Engineer: Which surface of the target does the binder cover? The target is the sulfurtransferase complex subunit TusB from a Candidatus Bathyarchaeota archaeon, and the design is an 88-residue minibinder.

Target: MLLVVLGSGEEGERDALLEMIGRGTLLLLVHGACKFAADEGFREEARRRGVKLFALREDLEEGGLLDQKIDCVEVVDYDGWVRLLEGCESVFSWL

Starting design: MKITEEQAKEILRIFEESLFNWTPESRERFSRDLERFKRENGLKSNDEVADALEEVYENSPEFRKYKGKGFSAGESVALLATYLRRNR

This is the structural model for those sequences.
Amino acid sequence: MLLVVLGSGEEGERDALLEMIGRGTLLLLVHGACKFAADEGFREEARRRGVKLFALREDLEEGGLLDQKIDCVEVVDYDGWVRLLEGCESVFSWL
Amino acid sequence: MKITEEQAKEILRIFEESLFNWTPESRERFSRDLERFKRENGLKSNDEVADALEEVYENSPEFRKYKGKGFSAGESVALLATYLRRNR
């Protein structure tokens, strides 16, 4: 399992990253990238590639996205982030 | 405070390096660096390191402006303190 942490809110960087990952990847959205949790096209492409999506609760709350039910994205706090780290063999961060 | 701002930045930087390449090898290296950090600063547990980091964050406005490899000081402290309390 690979954990990828995306923090950049730039769609070009998001798309470039998504082209490099697939099945066996957990993708955690933080910072400005949390807005992508609400992007249906992004969620569909991640699902097609077999990428499992997560978003940081603290950043969703700051972005005003926490009160929405977002399909196929698991919301985690810092404890959940640490659990992802502990469960993965490798981590790559694109901030 | 039990550690200085510079010592807090040091352990955060080391942890952030592991976050960007979190492998069995880098985890083992972080573990060794953490043990050395505790010894050098008179800290007896991972919980004490977490508490010391939070104390620096709460009491040092200049430290709160620190940004390592893209994480703010608050984010890095929260993540590392959580990690430390889970991995005694």
């Amino acid at each position: 399992m690979l954990l990828v942490v995306l923090g950049s809110g730039e769609e070009g960087e998001r798309d470039a990253l998504l082209e490099m990952i697939g099945r066996g990847t957990l993708l955690l959205l933080v910072h400005g990238a949390c807005k992508f949790a609400a992007d249906e096209g992004f969620r569909e492409e991640a699902r097609r590639r077999g990428v499992k999506l997560f978003a940081l609760r603290e950043d969703l709350e700051e972005g005003g996205l926490l009160d929405q039910k977002i399909d196929c994205v698991e919301v985690v706090d810092y404890d959940g982030w640490v659990r992802l780290l502990e469960g993965c063999e490798s981590v790559f961060s694109w901030l | 405070m039990k550690i200085t701002e510079e010592q807090a930045k040091e352990i955060l930087r080391i942890f952030e390096e592991s976050l960007f390449n979190w492998t069995p090898e880098s985890r083992e290296r972080f573990s060794r660096d953490l043990e050395r950090f505790k010894r050098e600063n008179g800290l007896k547990s991972n919980d004490e390191v977490a508490d010391a980091l939070e104390e620096v964050y709460e009491n040092s406005p200049e430290f709160r402006k620190y940004k390592g490899k893209g994480f703010s000081a608050g984010e890095s402290v929260a993540l590392l303190a959580t990690y430390l309390r889970r991995n005694r």

Analyst: It covers the target's helix from Y78 to E86, the strand around V91 and S93, and loop residues H31 and L95. The binder meets these with helix 5, the end of helix 1 and two loops. All structures and binding changes here come from computation rather than experiment.

Engineer: What does G74K do?

Analyst: It is predicted to stabilize the complex. The glycine in helix 5 has no steady contact, whereas lysine forms a salt bridge with target E58. That charge pairing probably outweighs binder F71 losing touch with target H31. This variant becomes the baseline.

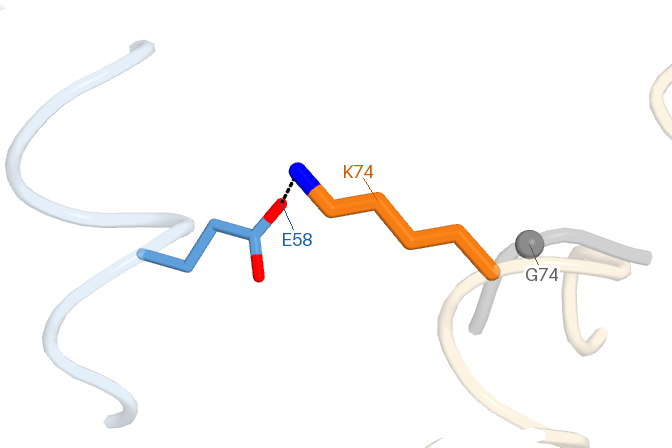
G74K beside target E58, with the old side chain gray, the new one orange and target residues blue. Here and below, any dashes link polar atoms that lie close in one sampled model; the text counts only contacts that most of the models share.

Engineer: And L79V, in the same helix?

Analyst: The modelled interaction gets stronger, so V79 is carried forward. Both leucine and valine rest against target Y78 and W81. The shorter side chain may fit more easily, but the contacts don't explain the gain.

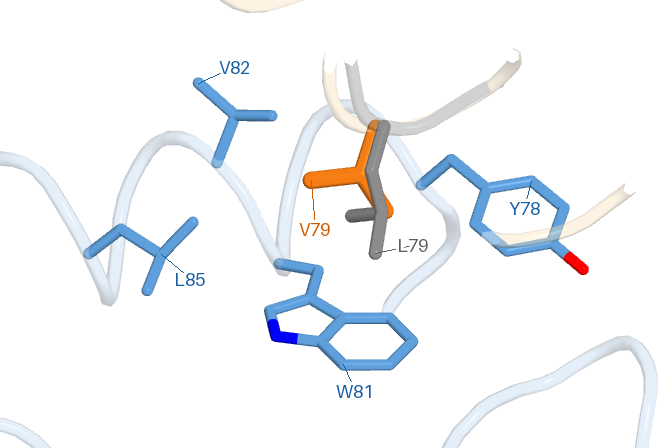
L79V with target Y78, W81, V82 and L85.

Engineer: What about T23Y?

Analyst: Predicted binding is about the same, and the baseline stays. Threonine in this loop only grazes target E89, and tyrosine grazes E89 and S90, so the ring seems to find little to grip.

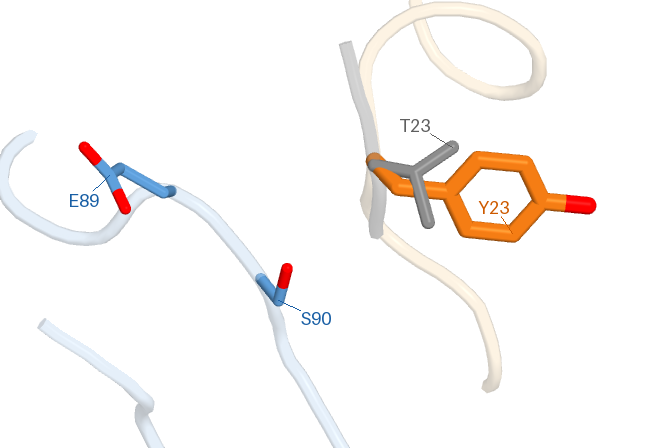
T23Y with target E89 and S90.

Engineer: How does W22N/P24K/Y83R fare?

Analyst: It is far less likely to bind, by the model, and is dropped. In the baseline, binder W22 lies against target V91 and shares a backbone hydrogen bond with it, binder P24 brushes target E89, and binder Y83 covers target V82. The variant cannot be placed reliably on the target. Losing the aromatic rings is a plausible cause, though no mutation is isolated.

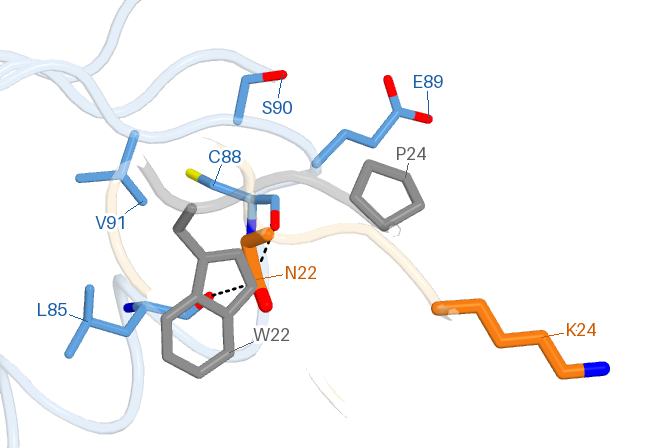
W22N/P24K with target L85, C88, E89, S90 and V91.

Engineer: What happens with F20M, in helix 1?

Analyst: The modelled interaction weakens, so F20 stays. Phenylalanine packs against target S93 and L95. Methionine keeps S93 and adds a backbone hydrogen bond to it, but loses L95. A flexible chain may fill this spot less well than the ring.

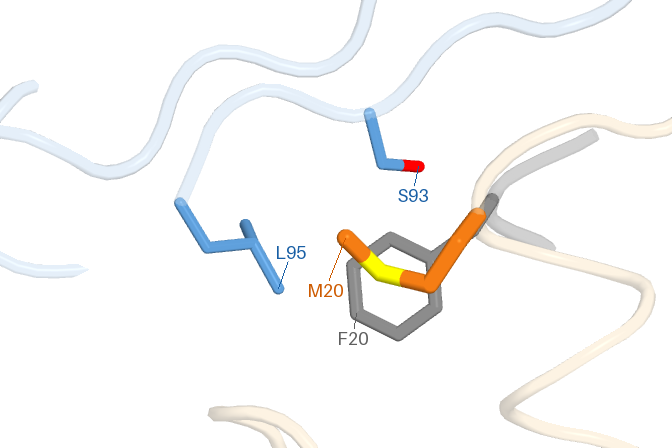
F20M with target S93 and L95.

Engineer: And F20E/P24I/E75D?

Analyst: Predicted stability hardly changes, and the baseline stands. Neither E20 nor I24 holds a steady contact. In helix 5, E75 hydrogen-bonds to target H31 and sits near the like-charged target D59, whereas D75 hydrogen-bonds to target Y78 and lies against Y78 and W81. Gains there may offset the lost ring, but the effects can't be separated.

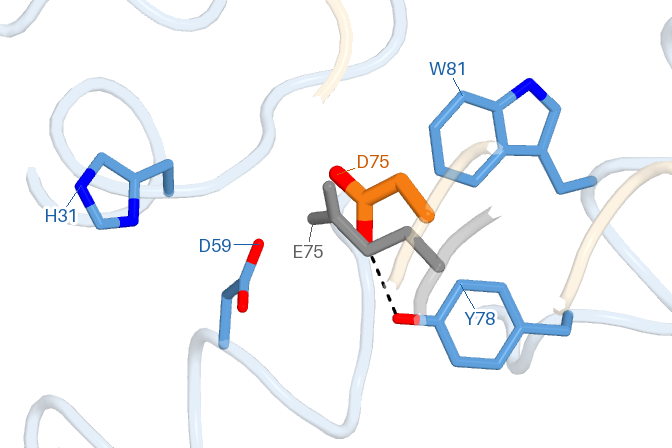
E75D with target H31, D59, Y78 and W81.

Engineer: What does F20Y give?

Analyst: This variant is less likely to bind, by the model, and is set aside. Tyrosine retains the packing against target S93 and L95 and adds a backbone hydrogen bond to S93. Its hydroxyl may be awkward to accommodate, but the contacts show no clear cause.

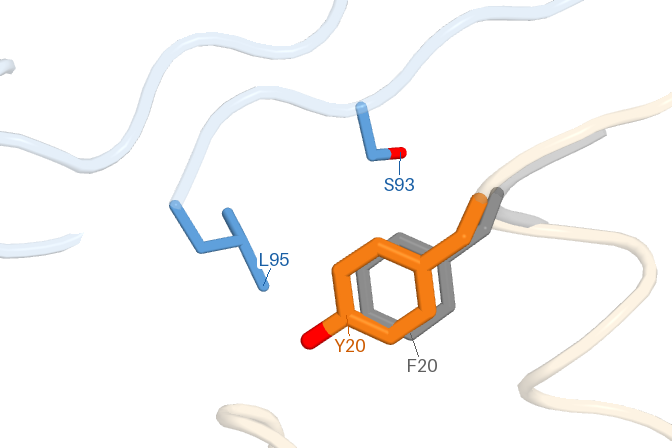
F20Y with target S93 and L95.

Engineer: What about R86A, in helix 5?

Analyst: It is predicted to destabilize the complex severely, so R86 stays. The arginine forms salt bridges with target D79 and E86 and leans on target V82 and R83, while alanine makes no steady contact. Those interactions appear to be worth much more than any repulsion from R83.

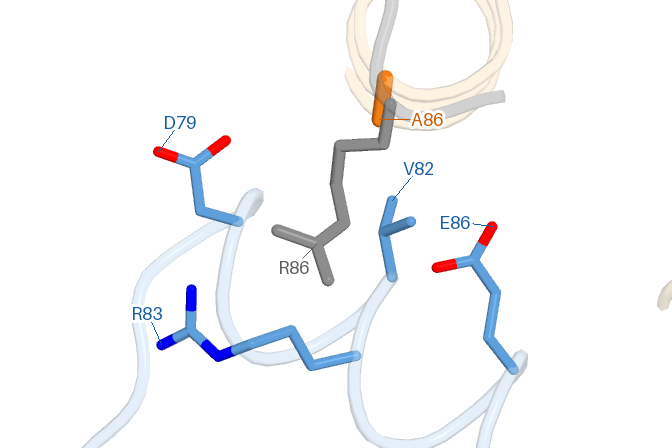
R86A with target D79, V82, R83 and E86.

Engineer: And F20I?

Analyst: The modelled interaction gets weaker, leaving the baseline in place. Phenylalanine's packing against target S93 and L95 gives way to glancing contact with V91, F92 and S93. Being hydrophobic is apparently not enough here, and shape probably matters too.

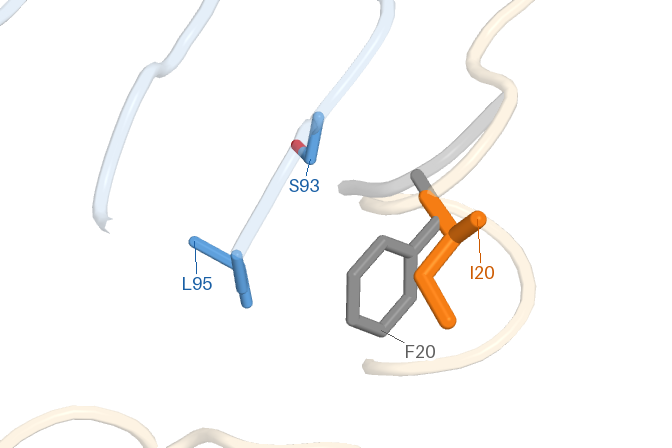
F20I with target S93 and L95.

Engineer: How does G70H turn out?

Analyst: By the model, it is much less likely to bind, and it is not kept. The loop glycine only skims target H31 and L95, while histidine presses against L95. Despite that extra contact, a side chain may crowd the interface or disturb a backbone shape that glycine permits.

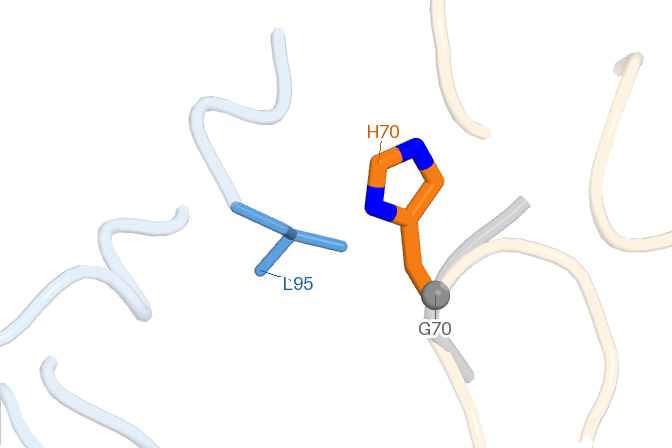
G70H with target L95.

Engineer: What does T82I do?

Analyst: It is predicted to stabilize the complex and joins the baseline. Threonine in helix 5 touches target D79 and V82. Isoleucine keeps these and reaches target Y78, and binder V79 now meets target V82. Fuller nonpolar packing is the likely benefit, even though binder R86 loses its bridge to target D79 and its contact with target V82.

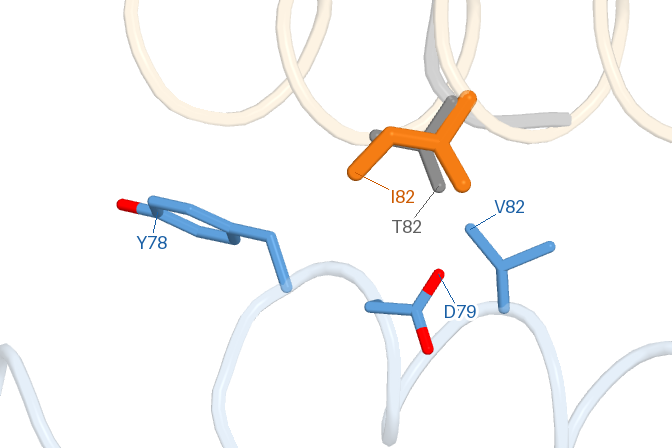
T82I with target Y78, D79 and V82.

Engineer: And K69H?

Analyst: The modelled interaction is essentially unchanged, so K69 remains. This loop lysine has no steady partner, and histidine only brushes target L95.

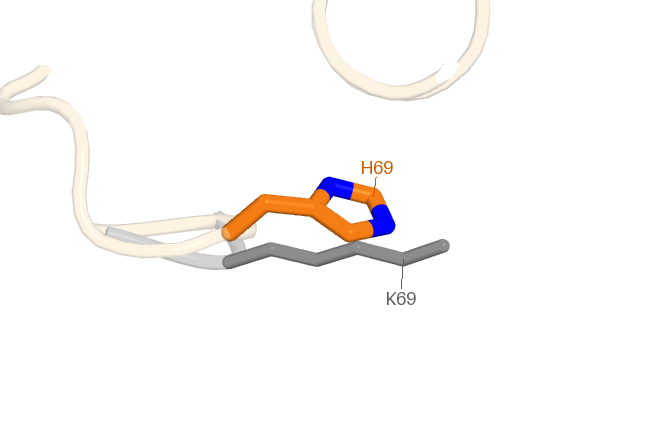
K69H, with no target residue near enough to draw.

Engineer: What about its neighbor, G68S?

Analyst: It is about as likely to bind as the baseline, by the model, and is not adopted. Neither glycine nor serine engages the target steadily, although binder E75 picks up contact with target W81.

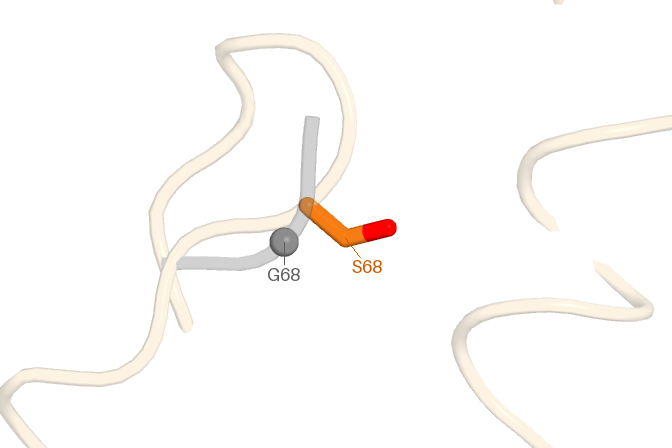
G68S, with no target residue within drawing range.

Engineer: And G70R?

Analyst: It is predicted to destabilize the complex greatly, so G70 stays. Like histidine, arginine packs against target L95, which glycine only skims. Similar outcomes from such different side chains suggest a problem with bulk or loop geometry.

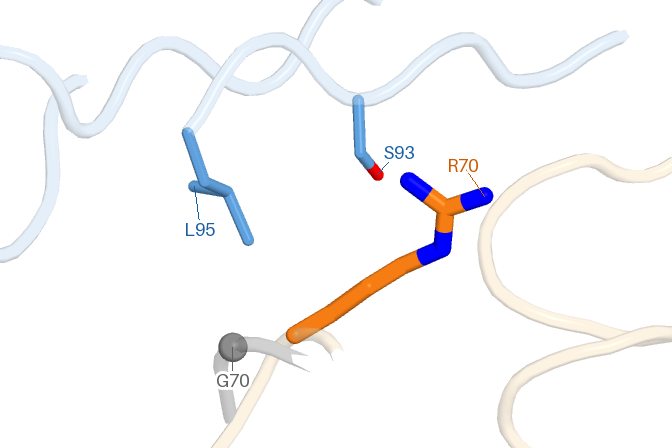
G70R with target S93 and L95.

Engineer: What comes of F15M/R27G/E75N?

Analyst: The modelled interaction gets stronger, and all three mutations enter the baseline. M15 in helix 1 loses a faint contact with target L85. G27 in helix 2 gives up arginine's hydrogen bond to the target C88 backbone and its packing against E89. N75 trades glutamate's hydrogen bond to target H31 for bonds to target D59 and Y78, and lies against H31, Y78 and W81. Binder F20 also shifts its packing from target S93 and L95 to W81 and L85. A neutral amide should suit the acidic D59 better than glutamate does, but no variant isolates that effect.

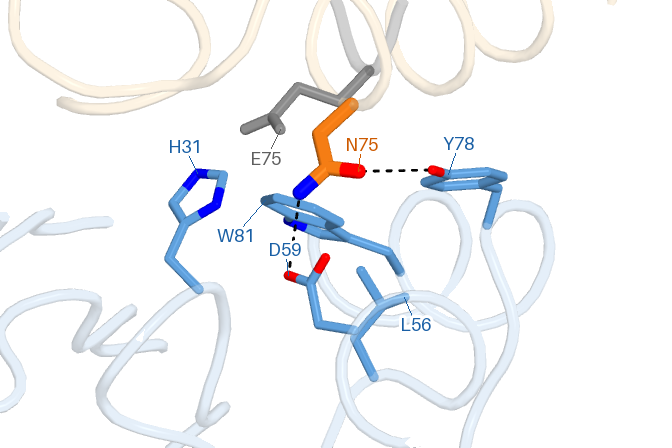
E75N with target H31, L56, D59, Y78 and W81.

Engineer: How about F20P/W22Q/K74Y?

Analyst: The modelled interaction becomes far weaker, and the baseline holds. P20 keeps a backbone hydrogen bond to target S93 but loses W81 and L85. Q22 still pairs with and touches target V91 but loses S90. Y74 rests on target Y78, giving up the lysine's salt bridge, which in this baseline is with target E62. Binder L19 and F71 lose packing too. The surviving backbone bonds seem unable to compensate, though the responsibility can't be divided among the mutations.

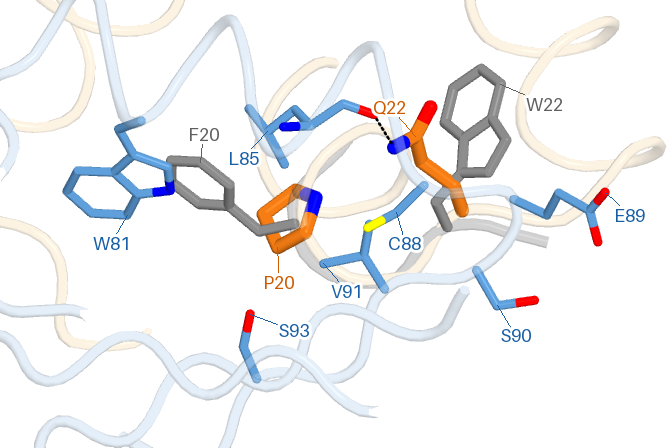
F20P/W22Q with target W81, L85, C88, E89, S90, V91 and S93.

Engineer: And N21I/F71Y/V79Y?

Analyst: A large destabilization is predicted, so none is kept. I21 loses the loop asparagine's hydrogen bond to the target S93 backbone and only grazes V91 and F92. Y71 retains phenylalanine's packing against target V5, W81, S93 and L95, adding contact with H31 and a hydrogen bond to S93. Y79 reaches target V82 as well as W81. Meanwhile, binder L19 and F20 come away from target L85. The larger side chains may wedge the surfaces apart, or the lost hydrogen bond may be the cause.

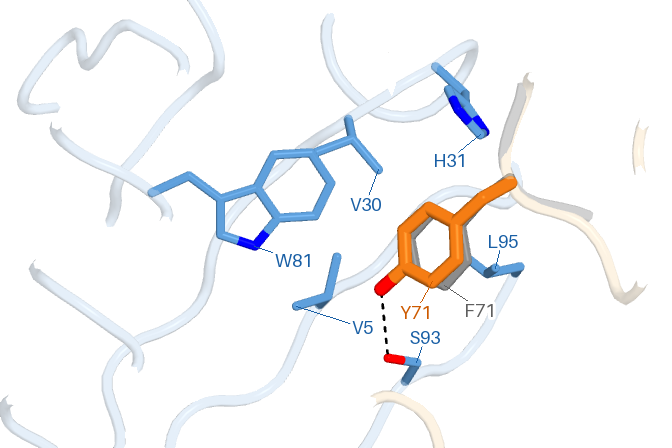
F71Y with target V5, V30, H31, W81, S93 and L95.

Engineer: Which design comes out best overall?

Analyst: The one carrying F15M/R27G/G74K/E75N/L79V/T82I. By the model, it is far more likely to bind than the starting design, and its interface is predicted with confidence.

Final design: MKITEEQAKEILRIMEESLFNWTPESGERFSRDLERFKRENGLKSNDEVADALEEVYENSPEFRKYKGKGFSAKNSVAVLAIYLRRNR

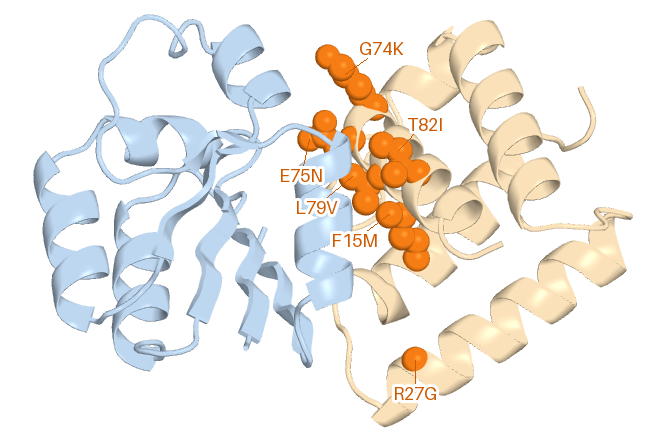
The final complex, with the target pale blue, the binder pale orange and side chains that differ from the start as orange spheres.

Engineer: So what does this target want from a binder?

Analyst: The predictions favor close nonpolar packing over target Y78, W81, V82 and L85. Binder L19, F20, F71, A78, V79, I82 and Y83 supply it, with valine preferred to leucine at 79 and isoleucine to threonine at 82. Phenylalanine beats each single replacement tried at 20, although its loss is tolerated in one combined variant. Along the target's strand, binder N21 and W22 hydrogen-bond to the backbone of S93 and V91, but their individual importance is untested.

Around that patch, the predictions favor lysine at binder 74 for target E58 or E62, and arginine at binder 86 for target E86. Asparagine at binder 75 suits target D59 and Y78, with support only from a combined variant. The changes tried at binder 23, 68 and 69 make little difference. The model argues against putting a bulky residue at 70, trimming R86 to alanine, or replacing W22 together with other interface residues.